Client: The target is RNA polymerase subunit sigma-70 from Paenibacillus.

Target sequence: MAWAGRFKSKDKQALADAIDFYGPDVHRLIKRILAGCGSAEDAEECVSDVFLAAWNHIGRYDPARASFRTWIFLLAKYKALDLRRKLQPELGRTVDETALNMQSGSNTEQEILQREAAAEMLRHIGQLSEPDRSLFLRRYYLYESLDELAAAFGFSKKAVESRLYRCRTMLKQALHRTGEDGRGELGSC

Starting binder sequence: SFRDEFVRFLARALDISEEEVRSLLRRLGLDEAIEAGEEYAKQGLNARSIAMAALVSLIVERASQQ

The predicted pose of the binder on its target:
């Protein structure tokens, strides 16, 4: 079933269905990011804001680039981080919220070349295969639990753990080999 | 910022300090890639997610080339 199609058609049952389906997981993610900042009411309000943002911004969603679930959880991450910053006034402000509102940009020749260079670099860089790339991102960037990932990907919990362990090990080995030229770094704790 | 977000993400994933991540990303030569990812991420939330994933893939690739 395509959530995006239902949201684009402005089916009000789709919004209610998405809240029922994703709401508990979104709430858990928001609470983890807030880490005790704010009240229970702040977290519940943030959940509502996530789904309203998805509803209002559905035209910007691209299924070719990310699943609807990933998009919802990314919205949840940003909303929770923004709320945490507001609850802790000492934190610096970020302009990342402009990513939710498509900007009319100048397309000077220099800017076009820069965007094409960035896209080419990202295209050449993508070597971690699915499903490991999605597992790693969703585990560590989107805060999903091992049980959630196992259910989502149809793997056992142990298979998810093994795949994540290999990804972490490969990354640590890269960092360790680079760090051998500065041998004291990994030893300081 | 995009760099700070990626650094926190990777530090959590690898259970190391953010400063260790920043230092190691410089040694892997990823500062320019992170800046390109930040520029790409300006296109929207989907692009930001793609940029985060692409940077992880780059780290894996450079590890396999060493």
């Amino acid at each position: 079933m395509a959530w995006a199609g239902r949201f684009k058609s402005k089916d009000k049952q789709a919004l209610a269905d998405a809240i029922d389906f994703y709401g508990p997981d979104v709430h858990r993610l928001i609470k983890r990011i807030l880490a005790g900042c704010g009240s229970a009411e702040d977290a519940e309000e943030c959940v509502s804001d996530v789904f309203l943002a998805a509803w209002n911004h559905i035209g910007r969603y691209d299924p070719a680039r990310a699943s609807f679930r990933t998009w919802i959880f990314l919205l949840a991450k940003y909303k929770a981080l923004d709320l945490r910053r507001k609850l802790q006034p000492e934190l610096g402000r970020t302009v990342d919220e402009t990513a939710l509102n498509m900007q009319s940009g100048s397309n000077t020749e220099q800017e076009i070349l820069q965007r094409e260079a960035a896209a080419e670099m990202l295209r050449h860089i993508g070597q971690l295969s699915e499903p490991d790339r999605s597992l790693f991102l969703r585990r560590y960037y989107l805060y999903e639990s091992l049980d959630e990932l196992a259910a989502a990907f149809g793997f056992s919990k142990k298979a998810v753990e093994s795949r994540l362990y290999r990804c972490r090990t490969m990354l640590k080995q890269a960092l360790h080999r680079t760090g051998e030229d500065g041998r004291g770094e990994l030893g300081s704790c | 910022s995009f760099r700070d977000e990626f650094v926190r993400f990777l530090a959590r994933a690898l259970d190391i300090s953010e400063e260790e991540v920043r230092s190691l990303l410089r040694r892997l030569g990823l500062d320019e890639a992170i800046e390109a990812g930040e520029e790409y991420a300006k296109q929207g939330l989907n692009a930001r997610s793609i940029a985060m994933a692409a940077l992880v893939s780059l780290i894996v690739e450079r590890a396999s080339q060493q």

Consultant: Every structure and outcome here is a computed prediction, with no binding measurements behind it.

Client: Does p.Ile50Gln make the binder less effective at binding the target?

Consultant: No, it is predicted to be far more effective. The starting binder has no reliable placement, so Ile50 offers no contacts to compare. Gln50, in binder helix 4, hydrogen-bonds to target Arg65 and rests against Leu128. Its amide may supply a polar anchor that isoleucine cannot. This design becomes the running best.

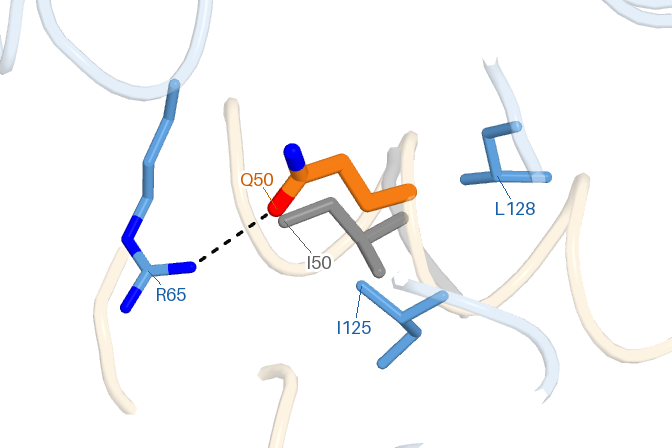
The p.Ile50Gln site, with the old side chain gray, the new one orange, and target Arg65, Ile125 and Leu128 blue. Dashes in these pictures mark polar contacts in a single prediction; a bond that most other predictions lack is treated as absent in the text.

Client: True or false: with p.Ser64Arg, the binder no longer binds as well as the running best.

Consultant: False; predicted binding is about equal. Near the end of helix 4, Ser64 grazes target Arg177, while Arg64 grazes Met170, which suggests a peripheral position. Binder Arg12 gains a hydrogen bond to target Tyr143 without evident benefit, and the substitution is not kept.

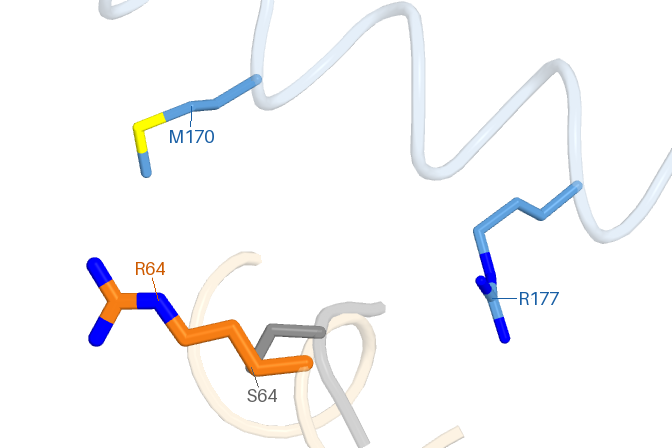
The p.Ser64Arg site with target Met170 and Arg177.

Client: Does p.Arg27Trp make the binder–target association less stable?

Consultant: No, modelled stability is about the same. Arg27 in helix 2 lies against target Thr178, and the broad tryptophan ring reaches Arg177 too. Covering more of this target loop seems to add little, so Arg27 stays.

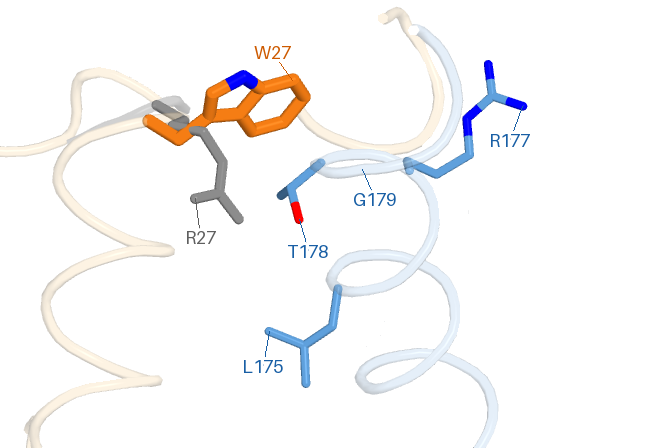
The p.Arg27Trp site with target Leu175, Arg177 and Thr178.

Client: Does p.Phe9Lys/p.Arg62Trp render the binder less effective?

Consultant: Yes, far less effective in the prediction, with no dependable placement left. Phe9 in helix 1 normally nestles among target Phe136, Tyr140 and Tyr141, and Arg62 in helix 4 forms a salt bridge with target Glu120. Putting a charge in that aromatic cluster or removing the bridge could each do harm, and their effects cannot be separated. Neither substitution is kept.

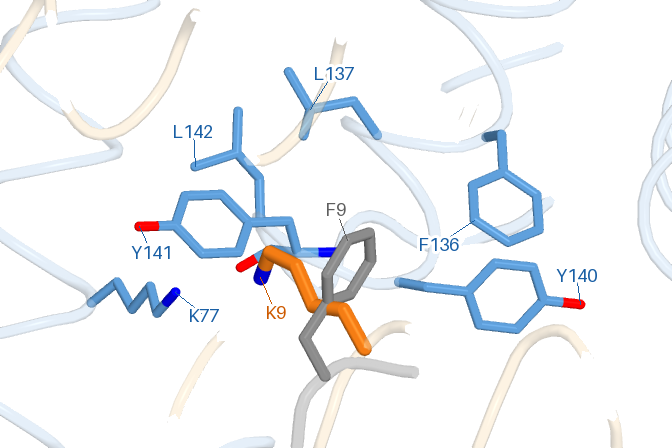
The p.Phe9Lys site, overlaid on the earlier pose, with target Phe136, Tyr140 and Tyr141.

Client: True or false: p.Glu20Tyr weakens binding relative to the running best.

Consultant: False; it is expected to bind about as well. Glu20 in helix 2 brushes target Leu175, and tyrosine only skims His176 and Asp181. Other contacts trade off: binder Ile59 gains target Leu175, for example, while binder Leu55 loses target Met121. Glu20 remains.

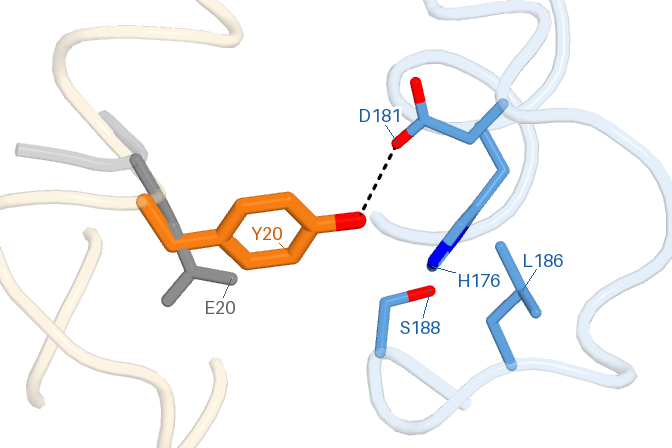
The p.Glu20Tyr site with target His176 and Asp181.

Client: Does p.Glu20Ala/p.Val56Leu destabilize the association?

Consultant: No, computed stability hardly changes. Ala20 stays at the fringe of target Leu175, and Leu56 in helix 4 meets target Phe136 and Leu171 just as valine does. That hydrophobic patch appears to tolerate a slightly larger side chain, although neighboring binder Ala53 and Ala54 lose contacts. The running best stands.

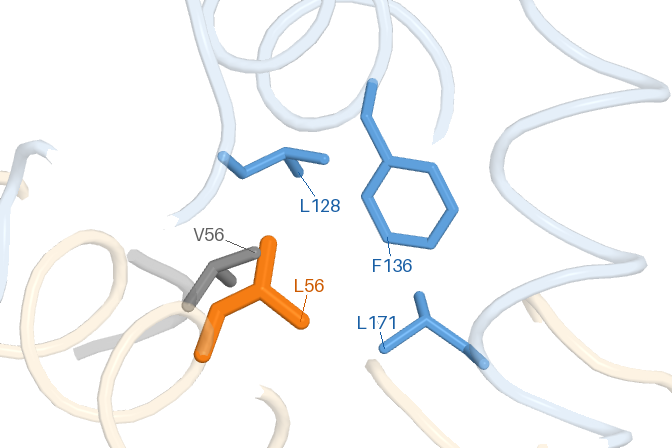
The p.Val56Leu site with target Leu128, Phe136 and Leu171.

Client: Is the binder less effective with p.Gln43Ser?

Consultant: No; it is predicted to be about equally effective. Both glutamine and serine at this helix 3 position hydrogen-bond to target Arg65, so the short hydroxyl apparently does the amide's job. Gln43 is retained.

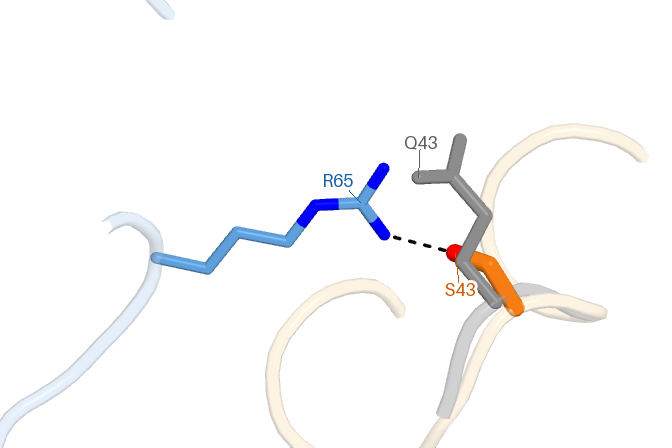
The p.Gln43Ser site with target Arg65.

Client: True or false: with p.Glu32Ile/p.Ser49Val, binding falls short of the running best.

Consultant: True, it is predicted to bind less well. In helix 3, Glu32 only skirts target Leu113 and Ala117, whereas isoleucine sits against both and Gln114. In helix 4, Ser49 contacts target Leu74, but valine meets Tyr141 instead. Binder Leu45 and Asn46 lose target Leu75 and Arg65, respectively. Those losses may outweigh the new packing, though either substitution could be responsible. Both are dropped.

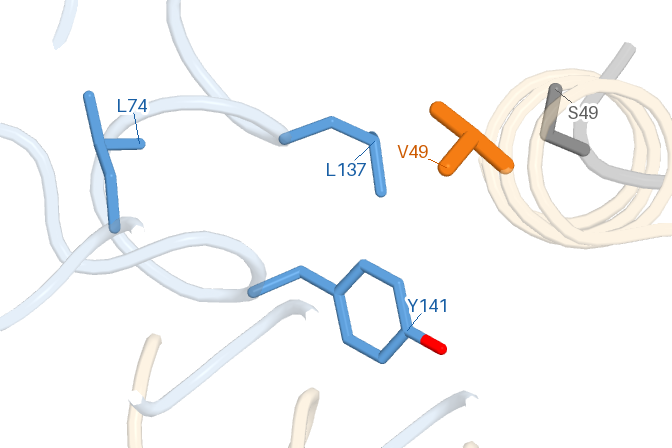
The p.Ser49Val site with target Leu74, Leu137 and Tyr141.

Client: Does p.Leu55Asp make the association less stable?

Consultant: Yes, the predicted association is far less stable, and the binder's position becomes uncertain. Leu55 in helix 4 leans on target Met121. Aspartate is shorter and charged, and shedding its water beside a nonpolar methionine is probably costly. Leu55 stays.

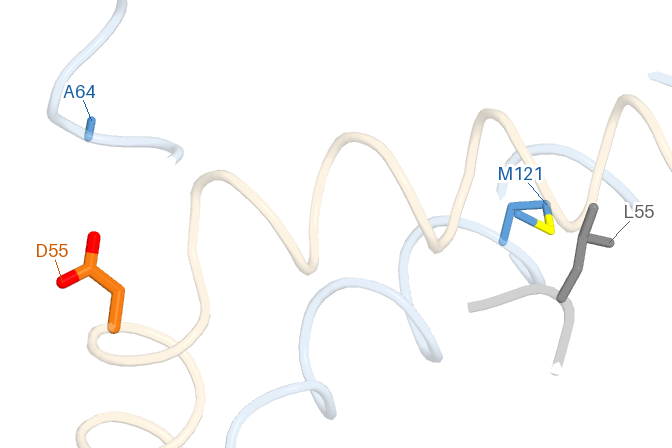
The p.Leu55Asp site, overlaid on the earlier pose, with target Ala64 and Met121.

Client: Does p.Ala33Pro render the binder less effective?

Consultant: Yes, far less effective as modelled, with no trustworthy binding arrangement. Ala33 makes only glancing contact with target Ala117 and Met121, but it lies within helix 3. Proline lacks the backbone hydrogen-bond donor a helix uses, so distortion of the binder is a likely cause. Ala33 is retained.

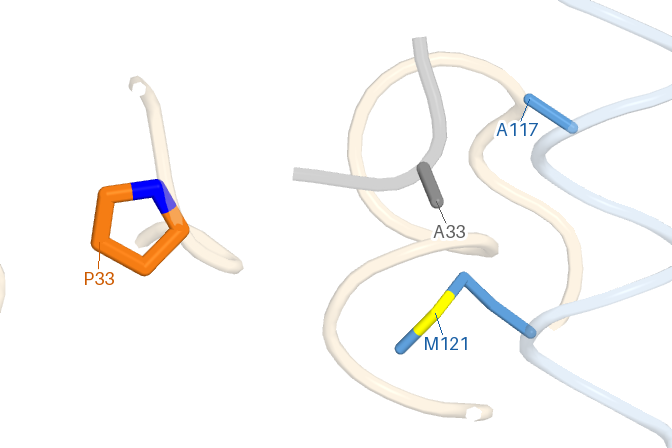
The p.Ala33Pro site, overlaid on the earlier pose, with target Ala117 and Met121.

Client: True or false: with p.Arg12Phe/p.Arg27His, the binder no longer matches the running best.

Consultant: True, predicted binding is weaker. Arg12 in helix 1 hydrogen-bonds to the backbone of target Tyr140 and lies along Tyr143. Phenylalanine touches both tyrosines but cannot make that bond, while His27 preserves the contact with target Thr178. The missing bond is a plausible cause, though this pair does not isolate it. Neither is carried forward.

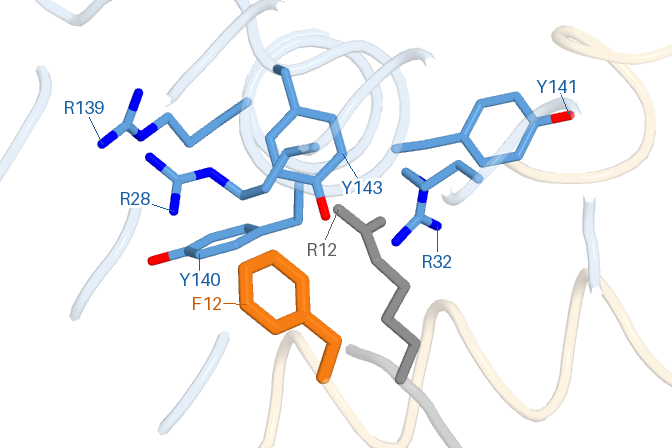
The p.Arg12Phe site with target Tyr140, Tyr141 and Tyr143.

Client: Is the association less stable with p.Asp15Ser/p.Ser64Phe?

Consultant: Yes, far less stable by prediction. Asp15, in a binder loop, lightly touches target Arg168, Ser188 and Cys189; serine has no lasting partner. Phe64 settles against target Met170, replacing serine's faint contact with Arg177. Binder Arg62 loses its salt bridge to target Glu120, and binder Tyr40 loses target Ile125. These indirect losses may matter, but cannot be assigned to either substitution. Both are set aside.

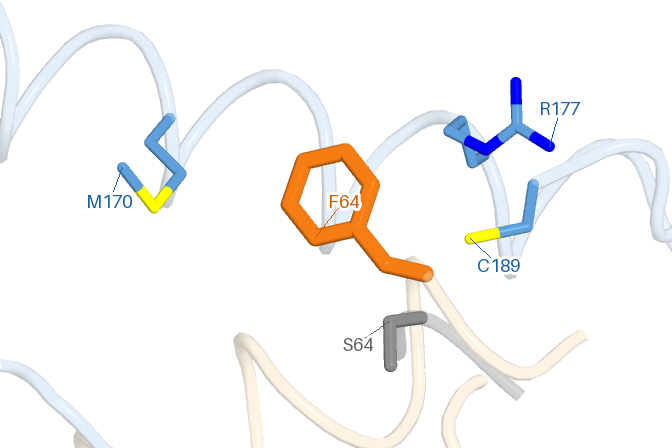
The p.Ser64Phe site with target Met170, Arg177 and Cys189.

Client: Does p.Leu24Gly/p.Asn46Met render the binder less effective?

Consultant: No, it is predicted to be far more effective. Asn46 in helix 4 contacts target Arg65 and Ala66; the longer, flexible methionine also reaches Tyr61, Asp62 and Trp71. In helix 2, glycine gives up most of Leu24's contact with target Ala174 and Leu175. Meanwhile, binder Glu20 and Glu35 gain hydrogen bonds to target His176 and Gln114, respectively. Methionine may fill an aromatic-lined site while glycine lets helix 2 settle differently, but neither earns the credit alone. Both join Gln50 in the new running best.

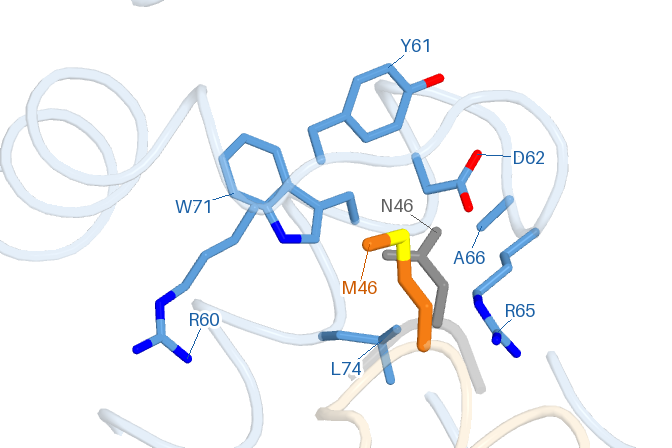
The p.Asn46Met site with target Tyr61, Asp62, Arg65, Ala66 and Trp71.

Client: True or false: with p.Lys42Ile, the binder binds less well than this running best.

Consultant: True, it is expected to bind far less well. Neither side chain at this helix 3 position holds a consistent target contact, so local contacts do not explain it. The binder shifts, and its Glu5 loses a salt bridge to target Lys77 and a hydrogen bond to Tyr78. Lys42 stays.

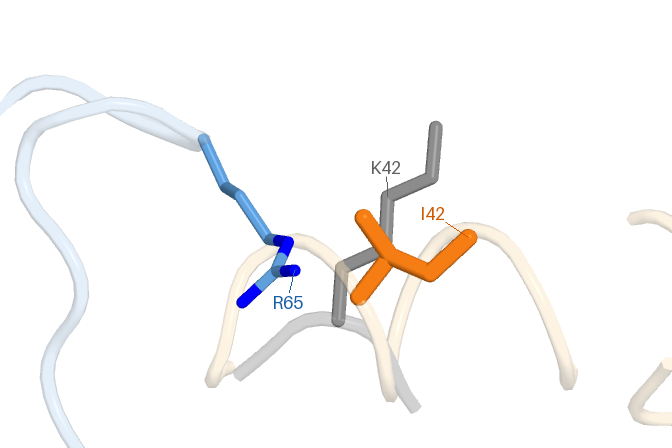
The p.Lys42Ile site, with the old binder overlaid on the new pose, and target Arg65.

Client: Does p.Arg12Met/p.Arg27Lys make the association less stable?

Consultant: Yes, modelled stability falls. Met12 meets target Arg32 in place of Tyr140 and Tyr143. In the running best, Arg27 hydrogen-bonds to the backbone of target Ala174 and Leu175, whereas lysine merely grazes Arg177. Keeping the charge evidently does not preserve those bonds, though either substitution could account for the decline. Both arginines remain.

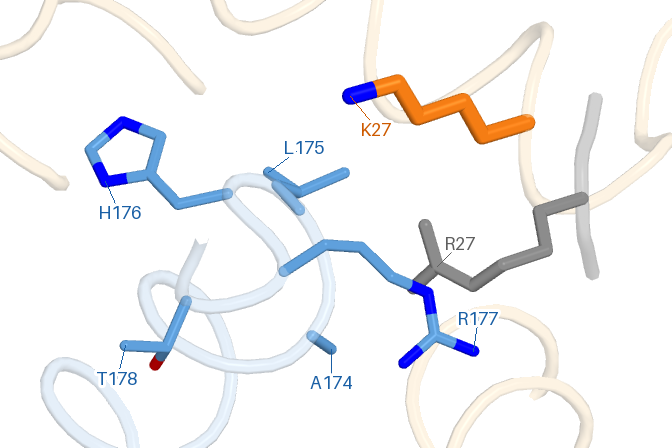
The p.Arg27Lys site with target Ala174, Leu175, Arg177 and Thr178.

Client: True or false: p.Met46Phe leaves binding weaker than in the running best.

Consultant: True, computed binding is weaker. Phenylalanine keeps methionine's partners and adds target Leu74, but binder Glu35, Ala36 and Tyr40 lose target Gln114, Ala117 and Ile125, respectively. Despite some new contacts elsewhere, the rigid ring may fit at the expense of helix 3. Met46 is kept.

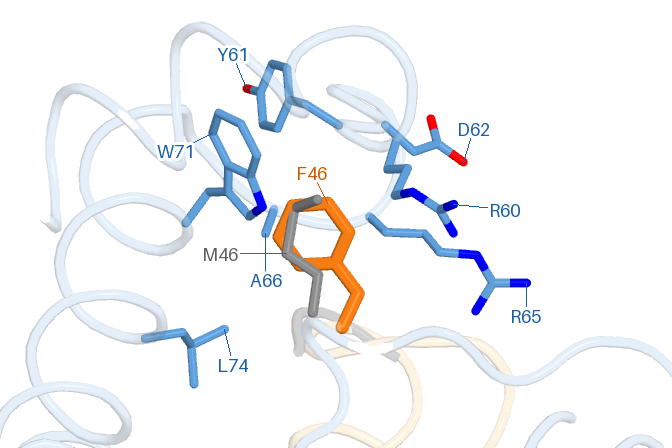
The p.Met46Phe site with target Tyr61, Arg65, Trp71 and Leu74.

Client: Does p.Ser49Lys/p.Ile59Phe destabilize the association?

Consultant: Yes, it is predicted to be far less stable. Lys49 adds target Thr70 and Tyr141 to serine's contact with Leu74, and Phe59, also in helix 4, meets target Leu171 and Leu175 as isoleucine does. Yet binder Leu10 loses target Phe136, and binder Glu35 loses its bond to target Gln114. Extra bulk at either position might pry the surfaces apart. Neither is adopted.

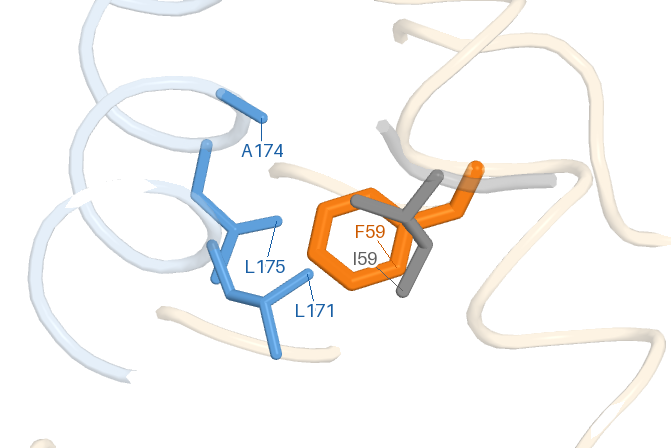
The p.Ile59Phe site with target Leu171, Ala174 and Leu175.

Client: Does p.Arg12Phe alone render the binder less effective?

Consultant: Yes, less effective in the prediction. The ring keeps target Tyr140 and Tyr143 and adds Leu29 and Arg32, but the hydrogen bond to the Tyr140 backbone disappears. Binder Glu5 and Tyr40 also lose hydrogen bonds to target Tyr78 and Arg65, respectively. As with the paired substitutions at this position, nonpolar packing seems a poor replacement for arginine's bond. Arg12 stays.

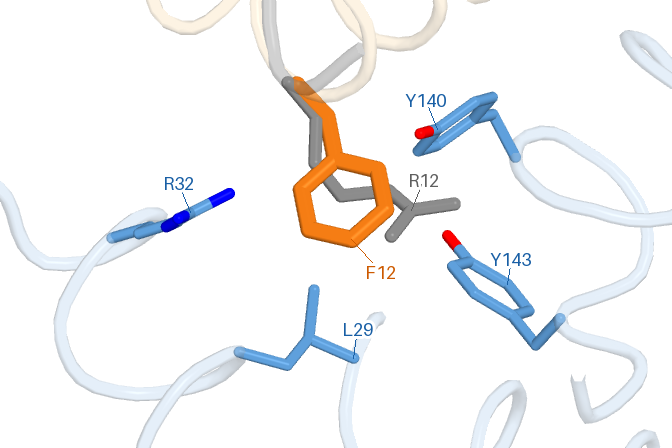
The p.Arg12Phe site, with the old binder overlaid on the new pose, and target Leu29, Arg32, Tyr140 and Tyr143.

Client: Which design ranks best overall?

Consultant: The one carrying p.Leu24Gly/p.Asn46Met/p.Ile50Gln, which has a confidently modelled interface and is predicted to bind far better than the start.

Its sequence is: SFRDEFVRFLARALDISEEEVRSGLRRLGLDEAIEAGEEYAKQGLMARSQAMAALVSLIVERASQQ

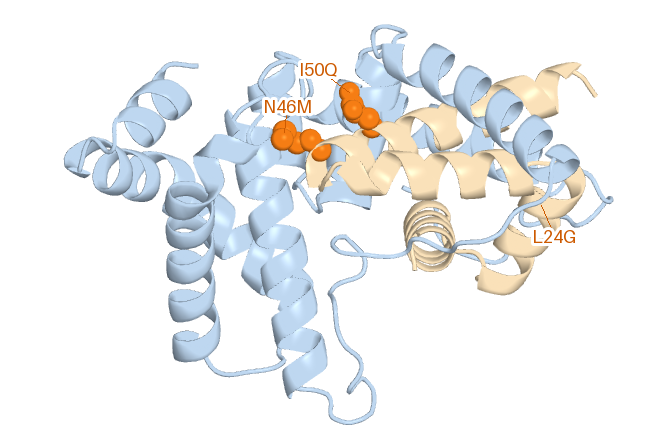
The whole final complex, with the target pale blue, the binder pale orange and side chains that differ from the start as orange spheres.

Client: What does this target want from a binder?

Consultant: The predictions favor hydrophobic contacts framed by well-placed polar groups. Binder helix 4 carries much of the interface, with Gln50 bonding to target Arg65, flexible Met46 beside target Tyr61 and Trp71, and Arg62 pairing with target Glu120. Its aliphatic Leu55, Val56 and Ile59 cover target Met121, Phe136, Leu171 and Leu175.

Helix 1 supplies aromatic Phe9 for target Phe136, Tyr140 and Tyr141, and acidic Glu5 for target Lys77. Binder Arg12 and Arg27 donate hydrogen bonds to the target backbone. Gly24 is favored together with Met46, though its own contribution is unknown.

Binder positions 20, 27, 43, 56 and 64 tolerate certain replacements, at least before that pair is added. The predictions argue against aspartate at 55, proline at 33, isoleucine at 42 and phenylalanine at 12 or 46. Less certainly, since the evidence comes from paired substitutions, they disfavor charge at 9 and added bulk at 49 or 59. Extra local contact appears to help little when it disturbs interactions elsewhere.